# A nanobody against an organic solvent tolerance-like domain

The binder covers a surface of largely hydrophobic beta strands, bordered by polar and charged loops, on the organic solvent tolerance-like N-terminal domain-containing protein from Nitrospirota.

Target sequence: MTLFADKMLVYYSEEKGSSNIKRIDAEGNVKLIKGDRVVTSKFATYFAEPEERIIFTGEPKATEGENVVIGTKMIYFMKDDRSIVENSKVLLIERKGEKQQP

Starting nanobody (VHH): QVQLQESGGGLVQPGGSLRLSCAASGFTGRNPEMSWVRQAPGEGREWVSRIDNDGRKADYADSVKGRFTIARDNVKNTLYLLMDSLKSDDTAVYYCARLNVDPDKFVMSLYWGQGTQVTVSS

Backbone model:
């Protein structure tokens, strides 16, 4: 799984000579690639705690195979590989050469 | 080229013990936080444990707390999971995970190993 952006700000914790990433702010042409899943947005924020997650905002769109999901906010929980989409709409991509009229 | 490789899985009886290892190679820069996750057949992934970059702080899922111990050796670039008092519910493929960030290239990558099978069966 890889996330790209035009700009990133990384925030570290400071503990007795060690530093762990606590937050990453990503901005501009955000693109997450995880196998066949692609998520695009204007913004993403990674949080390490309390649940390790990435929050996508600014016209988030997820594609996986022929399915497209849009919403106002997408949250990917990395520990359980689980997603939440607020105000979601699922868009079906019509397959070429198939008549899938109900 | 970066790589994570888990080992130490196997078949054990309930109440048994196993030690999993994860060898990290090809990574440069700051040692990151690392984790163990598992996936049972037909289930989603379940977070098991996390350890901070220097090995001083660790967290565990409630289901394994008191039975599992995470540790790391930053000289050997190896992550460990010591599993005691194993139960049938612990049967899963176990993966180590590492988050890597390149702030100069604006890239964040989550790396997974290939996994090691743990089977707890009487």
């Amino acid at each position: 799984m890889t996330l790209f952006a035009d700009k990133m700000l990384v925030y570290y914790s400071e503990e007795k000579g060690s530093s762990n990433i606590k937050r990453i702010d990503a901005e501009g042409n955000v693109k997450l690639i995880k196998g066949d899943r692609v998520v695009t947005s204007k913004f993403a924020t990674y949080f390490a705690e309390p649940e390790e997650r990435i929050i996508f905002t600014g016209e988030p769109k997820a594609t996986e195979g022929e399915n497209v999901v849009i919403g106002t906010k997408m949250i990917y929980f990395m520990k359980d590989d689980r997603s939440i989409v607020e105000n979601s709409k699922v868009l079906l991509i019509e397959r070429k050469g198939e008549k899938q009229q109900p | 080229q970066v790589q994570l490789q888990e080992s130490g899985g196997g078949l054990v009886q309930p109440g048994g013990s196993l030690r999993l290892s994860c060898a990290a190679s090809g990574f440069t820069g700051r040692n990151p936080e690392m984790s163990w996750v598992r996936q049972a057949p037909g289930e989603g992934r379940e977070w098991v444990s996390r350890i901070d970059n220097d090995g001083r702080k660790a967290d565990y899922a409630d289901s394994v707390k008191g039975r599992f111990t995470i540790a790391r050796d930053n000289v050997k670039n190896t992550l460990y999971l010591l599993m005691d008092s194993l139960k049938s519910d612990d049967t899963a493929v176990y993966y180590c995970a590492r988050l890597n960030v390149d702030p100069d290239k604006f890239v964040m990558s989550l790396y997974w190993g290939q996994g090691t099978q743990v089977t707890v069966s009487s």

All structures and binding outcomes here are computed, not measured. Numbering runs sequentially along each chain rather than by an antibody scheme. Every mutation is in the binder, and each mutant is built from and compared with the best design so far.

## The target's first strand and flanking loops

Does the Arg50Asn + Phe106Glu mutant outperform the starting design at binding?

Result: No, it is predicted to underperform. Originally, CDR2's Arg50 forms a salt bridge with target Glu49, while CDR3's Phe106 lies against target Asp6, Lys7 and Met8. The mutant cannot be placed reliably, and neither mutation can be blamed alone.

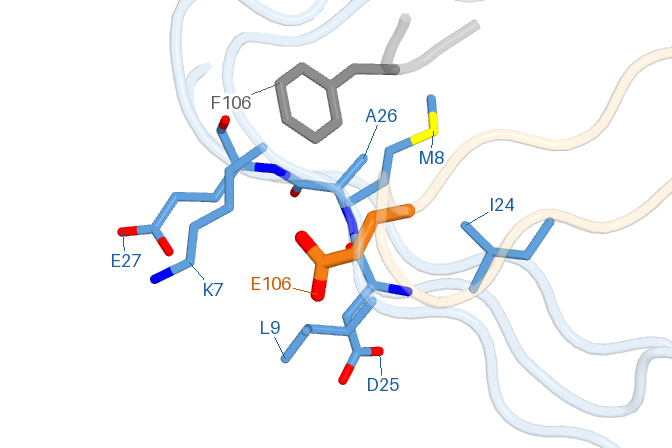
Phe106Glu overlaid on the earlier pose near target Lys7, Met8 and Ile24, with the old side chain gray, the new one orange and target residues blue. Here and below, any dashes link polar atoms that lie close in one sampled model; the description keeps to bonds found in a majority of the models.

Suppose Phe106Gly were present. Would the nanobody become a poorer binder?

Result: No, a better one in the prediction, and Gly106 is carried forward. The ring's contacts vanish, but the backbone hydrogen bond to target Ala5 remains, and binder Pro103 now meets target Val10. Removing the side chain may let CDR3 settle more closely.

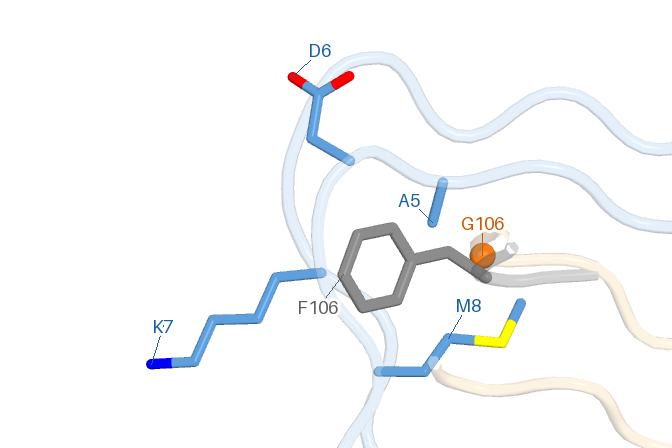
Phe106Gly beside target Ala5, Asp6, Lys7 and Met8.

What's the likely effect of Val107Ser?

Result: A predicted loss in binding. Serine still touches target Phe4, but a small polar group probably suits that ring less than valine does. Elsewhere, binder Arg30 loses its hydrogen bonds to target Ser19.

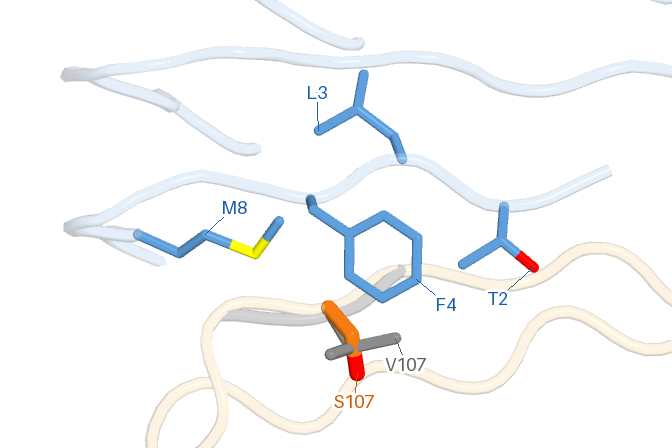
Val107Ser with target Thr2, Leu3 and Phe4.

Does Asn53Tyr + Ser109Gln outperform the best design so far?

Result: No, it is expected to bind less well. Tyr53 trades a hydrogen bond to target Ser19 for one to the backbone of target Gly17 and lies along that loop. Gln109 touches target Thr2 without serine's hydrogen bond. Either change could be responsible.

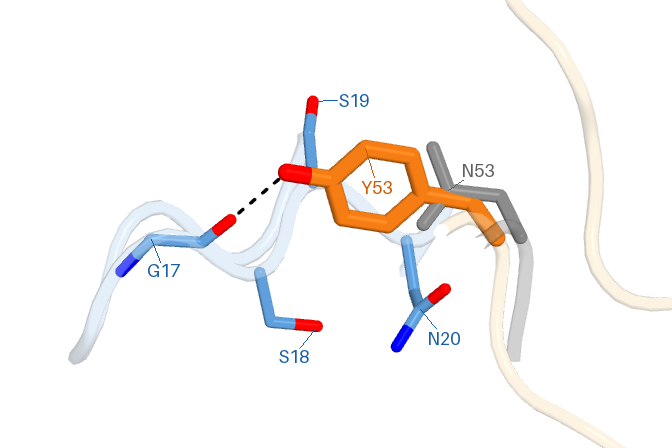
Asn53Tyr beside the target loop from Gly17 to Asn20.

Suppose Arg50Phe were present. Would binding suffer?

Result: Yes, the prediction is a far poorer binder. Phenylalanine cannot replace the salt bridge to target Glu49, and no dependable binding arrangement emerges.

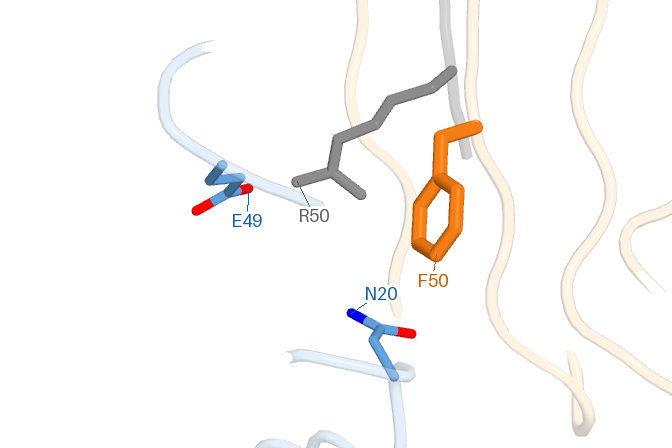
Arg50Phe with target Asn20 and Glu49.

What's the likely effect of Arg50His?

Result: A large predicted loss, again with an uncertain placement. Histidine is shorter than arginine and mostly neutral, so it is probably a poor partner for target Glu49.

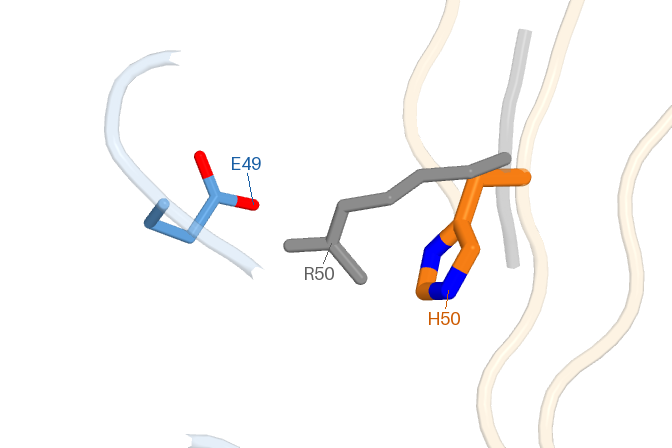
Arg50His with target Glu49.

Does Asn53His + Ser109Asn bind better than the best design so far?

Result: No, it underperforms in the model. Asn109 keeps a hydrogen bond to target Thr2. His53 rests against target Ser18, Ser19 and Asn20 but gives up the hydrogen bond to Ser19, whose backbone also loses its bond with binder Arg30. Poorer bonding to this loop may matter, though the mutations are not tested separately.

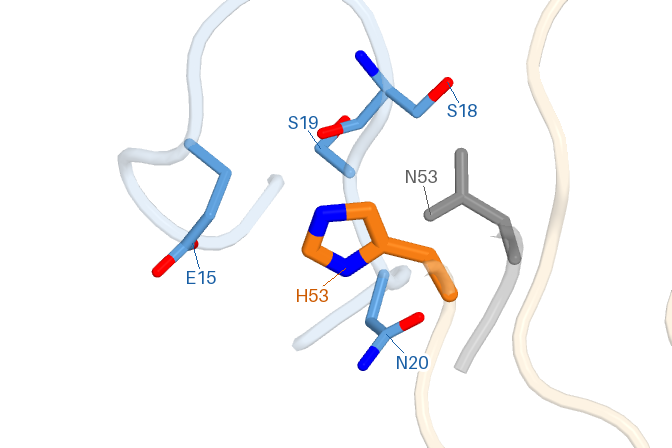
Asn53His near target Ser18, Ser19 and Asn20.

Suppose Gly106Val were present. Would this be a poorer binder?

Result: Yes, far poorer by prediction, with no trustworthy model of the complex. Valine branches close to the backbone and may hinder the conformation that lets Gly106 pair with target Ala5.

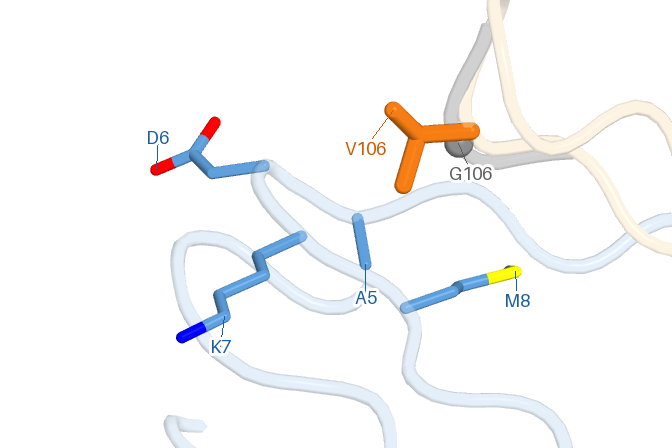
Gly106Val beside target Ala5 through Met8.

What's the likely effect of Gly106Leu?

Result: A computed loss in binding. Leucine keeps the backbone bond and adds contact with target Ala5 through Met8, while binder Arg30 loses its bond to the backbone of target Ser19. As with phenylalanine, the extra contact seems worth less than glycine's compactness or flexibility.

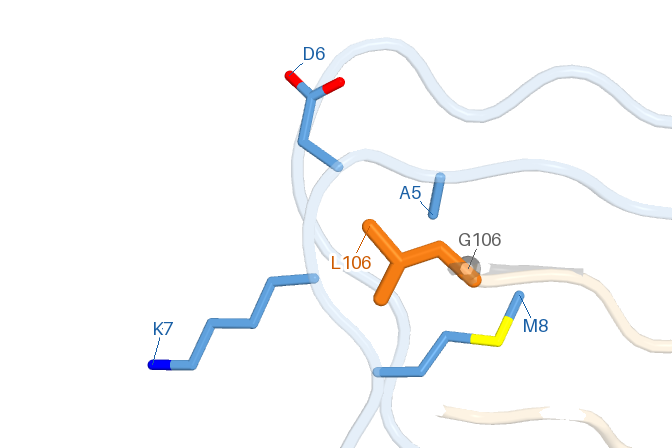
Gly106Leu beside target Ala5 through Met8.

## CDR1, CDR2 and the target's polar rim

Does Asp54Gln outperform the best design so far?

Result: Yes, it is predicted to bind better, and Gln54 is kept. Aspartate only grazes target Gly17 and Ser18. Glutamine lies against both and hydrogen-bonds to the Gly17 backbone, plausibly because it reaches farther and can donate a hydrogen bond.

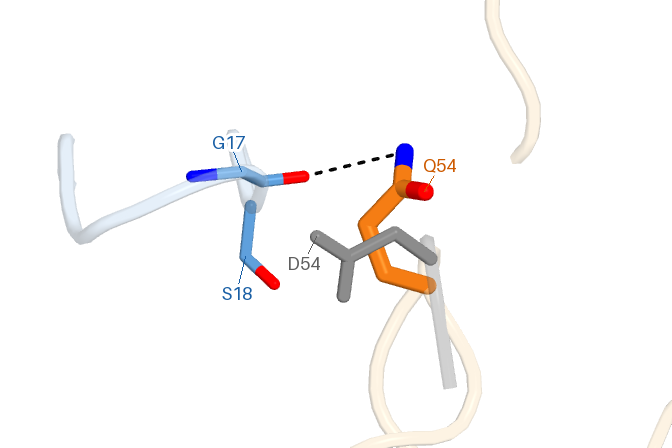
Asp54Gln with target Gly17 and Ser18.

Suppose Arg50Tyr were present. Would binding weaken?

Result: Yes, modelled binding is poorer. Tyrosine loses the salt bridge to target Glu49 and merely brushes target Asn20. It removes a like-charge encounter with target Lys79, and binder Glu33 gains contacts with target Asn20 and Ile21, but these apparently do not compensate.

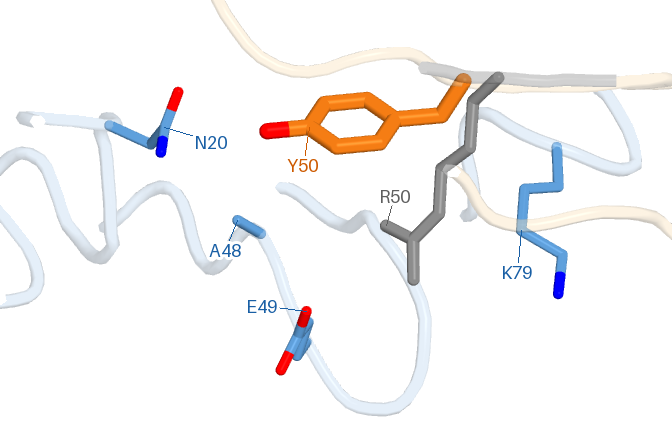
Arg50Tyr among target Asn20, Ala48, Glu49 and Lys79.

What's the likely effect of Pro32Ile + Glu33Phe?

Result: A large predicted gain, and both mutations are carried forward. These CDR1 positions scarcely engage the target beforehand. Now Ile32 sits against target Ile21 and Tyr46, and Phe33 against target Ala48 and Glu52. Burying more nonpolar surface probably helps, though neither mutation can be credited alone.

The surroundings shift too. Binder Arg50 gains a salt bridge to target Glu52 and a hydrogen bond to the backbone of target Ala48, and binder Asp52 bonds to target Asn20. In exchange, binder Arg45 and Asn53 lose hydrogen bonds to target Met78 and Asn20, respectively, and binder Val101 loses contact with target Ile21.

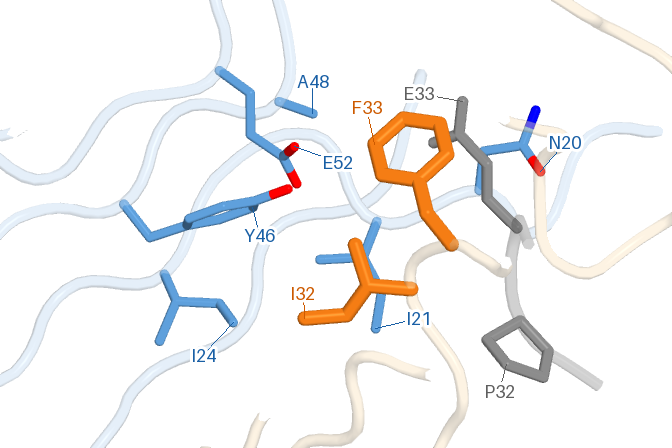
Pro32Ile + Glu33Phe with target Ile21, Tyr46, Ala48 and Glu52.

Does Lys57Val outperform the best design so far?

Result: No, they are predicted to perform alike, so Lys57 stays. Valine gives up a salt bridge to target Glu49, and binder Gln54 loses contacts with target Ser19. The contacts do not explain why this costs so little.

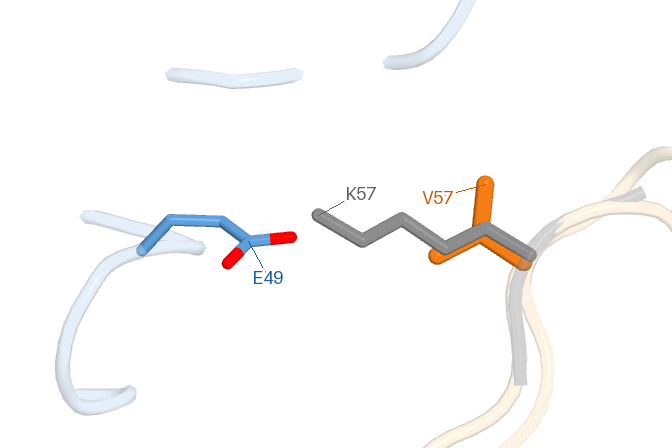
Lys57Val with target Glu49.

## CDR3 and the target's hydrophobic face

Suppose Val101Asp were present. Would the nanobody become a poorer binder?

Result: Yes, a far poorer one is predicted. Val101 rests on target Ile24, whereas the mutant finds no convincing fit. Aspartate would probably have to shed water against a surface that cannot offset its charge.

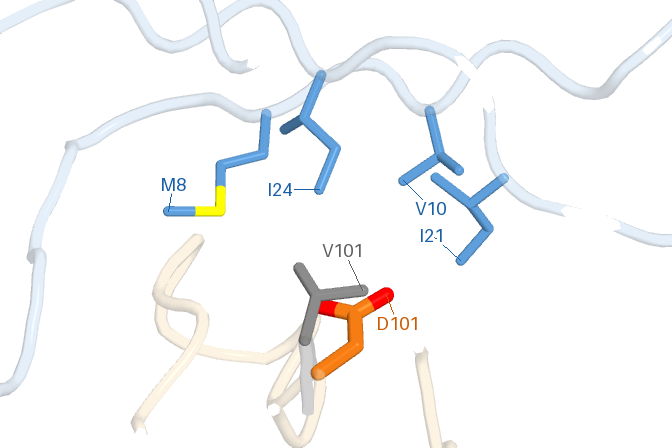
Val101Asp overlaid on the earlier pose near target Met8, Val10, Ile21 and Ile24.

What's the likely effect of Met108Arg?

Result: A large loss in computed binding. Met108 pairs backbone to backbone with target Leu3 and nestles among target Leu3, Tyr46 and Ile54. With arginine the complex is uncertain, presumably because a bulky charged group suits this nonpolar site badly.

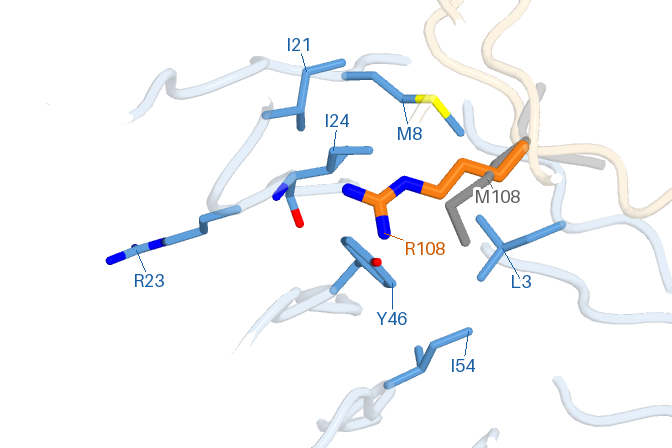
Met108Arg among target Leu3, Ile24, Tyr46 and Ile54.

Does Met108Lys outperform the best design so far?

Result: No, it is predicted to fall far short and cannot be positioned reliably either. Lysine is unbranched and flexible like methionine, which suggests that charge, more than shape, is the trouble here.

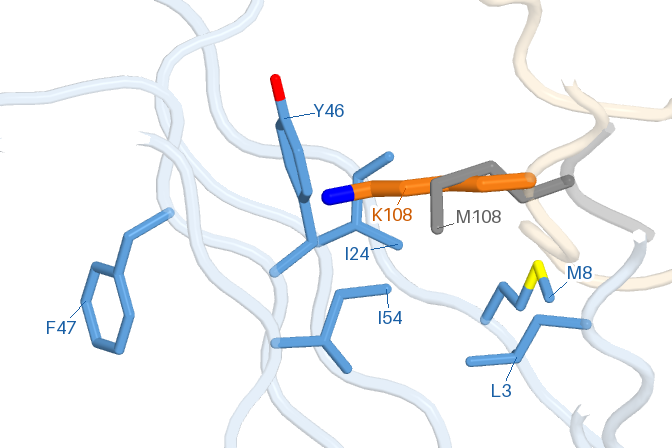
Met108Lys among target Leu3, Ile24, Tyr46 and Ile54.

## The whole interface

The best design overall carries Pro32Ile + Glu33Phe + Asp54Gln + Phe106Gly. It is predicted to bind far better than the starting nanobody, with a confidently modelled interface.

Final sequence: QVQLQESGGGLVQPGGSLRLSCAASGFTGRNIFMSWVRQAPGEGREWVSRIDNQGRKADYADSVKGRFTIARDNVKNTLYLLMDSLKSDDTAVYYCARLNVDPDKGVMSLYWGQGTQVTVSS

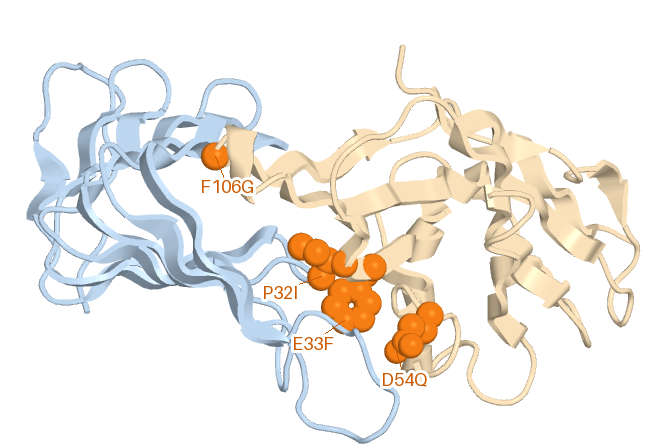
The final complex, with the target pale blue, the binder pale orange and side chains that differ from the start as orange spheres.

The predictions favor a CDR3 that runs along the target's first strand, with binder Gly106, Met108 and Leu110 bonding backbone to backbone with target Ala5, Leu3 and Met1. Glycine fares best of the residues tried at 106. Nonpolar side chains suit binder positions 101, 107 and 108, and the CDR1 pair Ile32 and Phe33 extends that hydrophobic coverage.

At the rim, the predictions favor binder Arg50 facing the target's acidic Glu49 and Glu52, and binder Gln54 reaching the loop at target Gly17 to Ser19. Binder Asn53 and Ser109, both small hydrogen-bonding residues, do better than the paired replacements tried, while the salt bridge from binder Lys57 appears dispensable. The changes to avoid in the binder are charge at 101 or 108, serine at 107, larger side chains at 106 and neutral replacements for Arg50.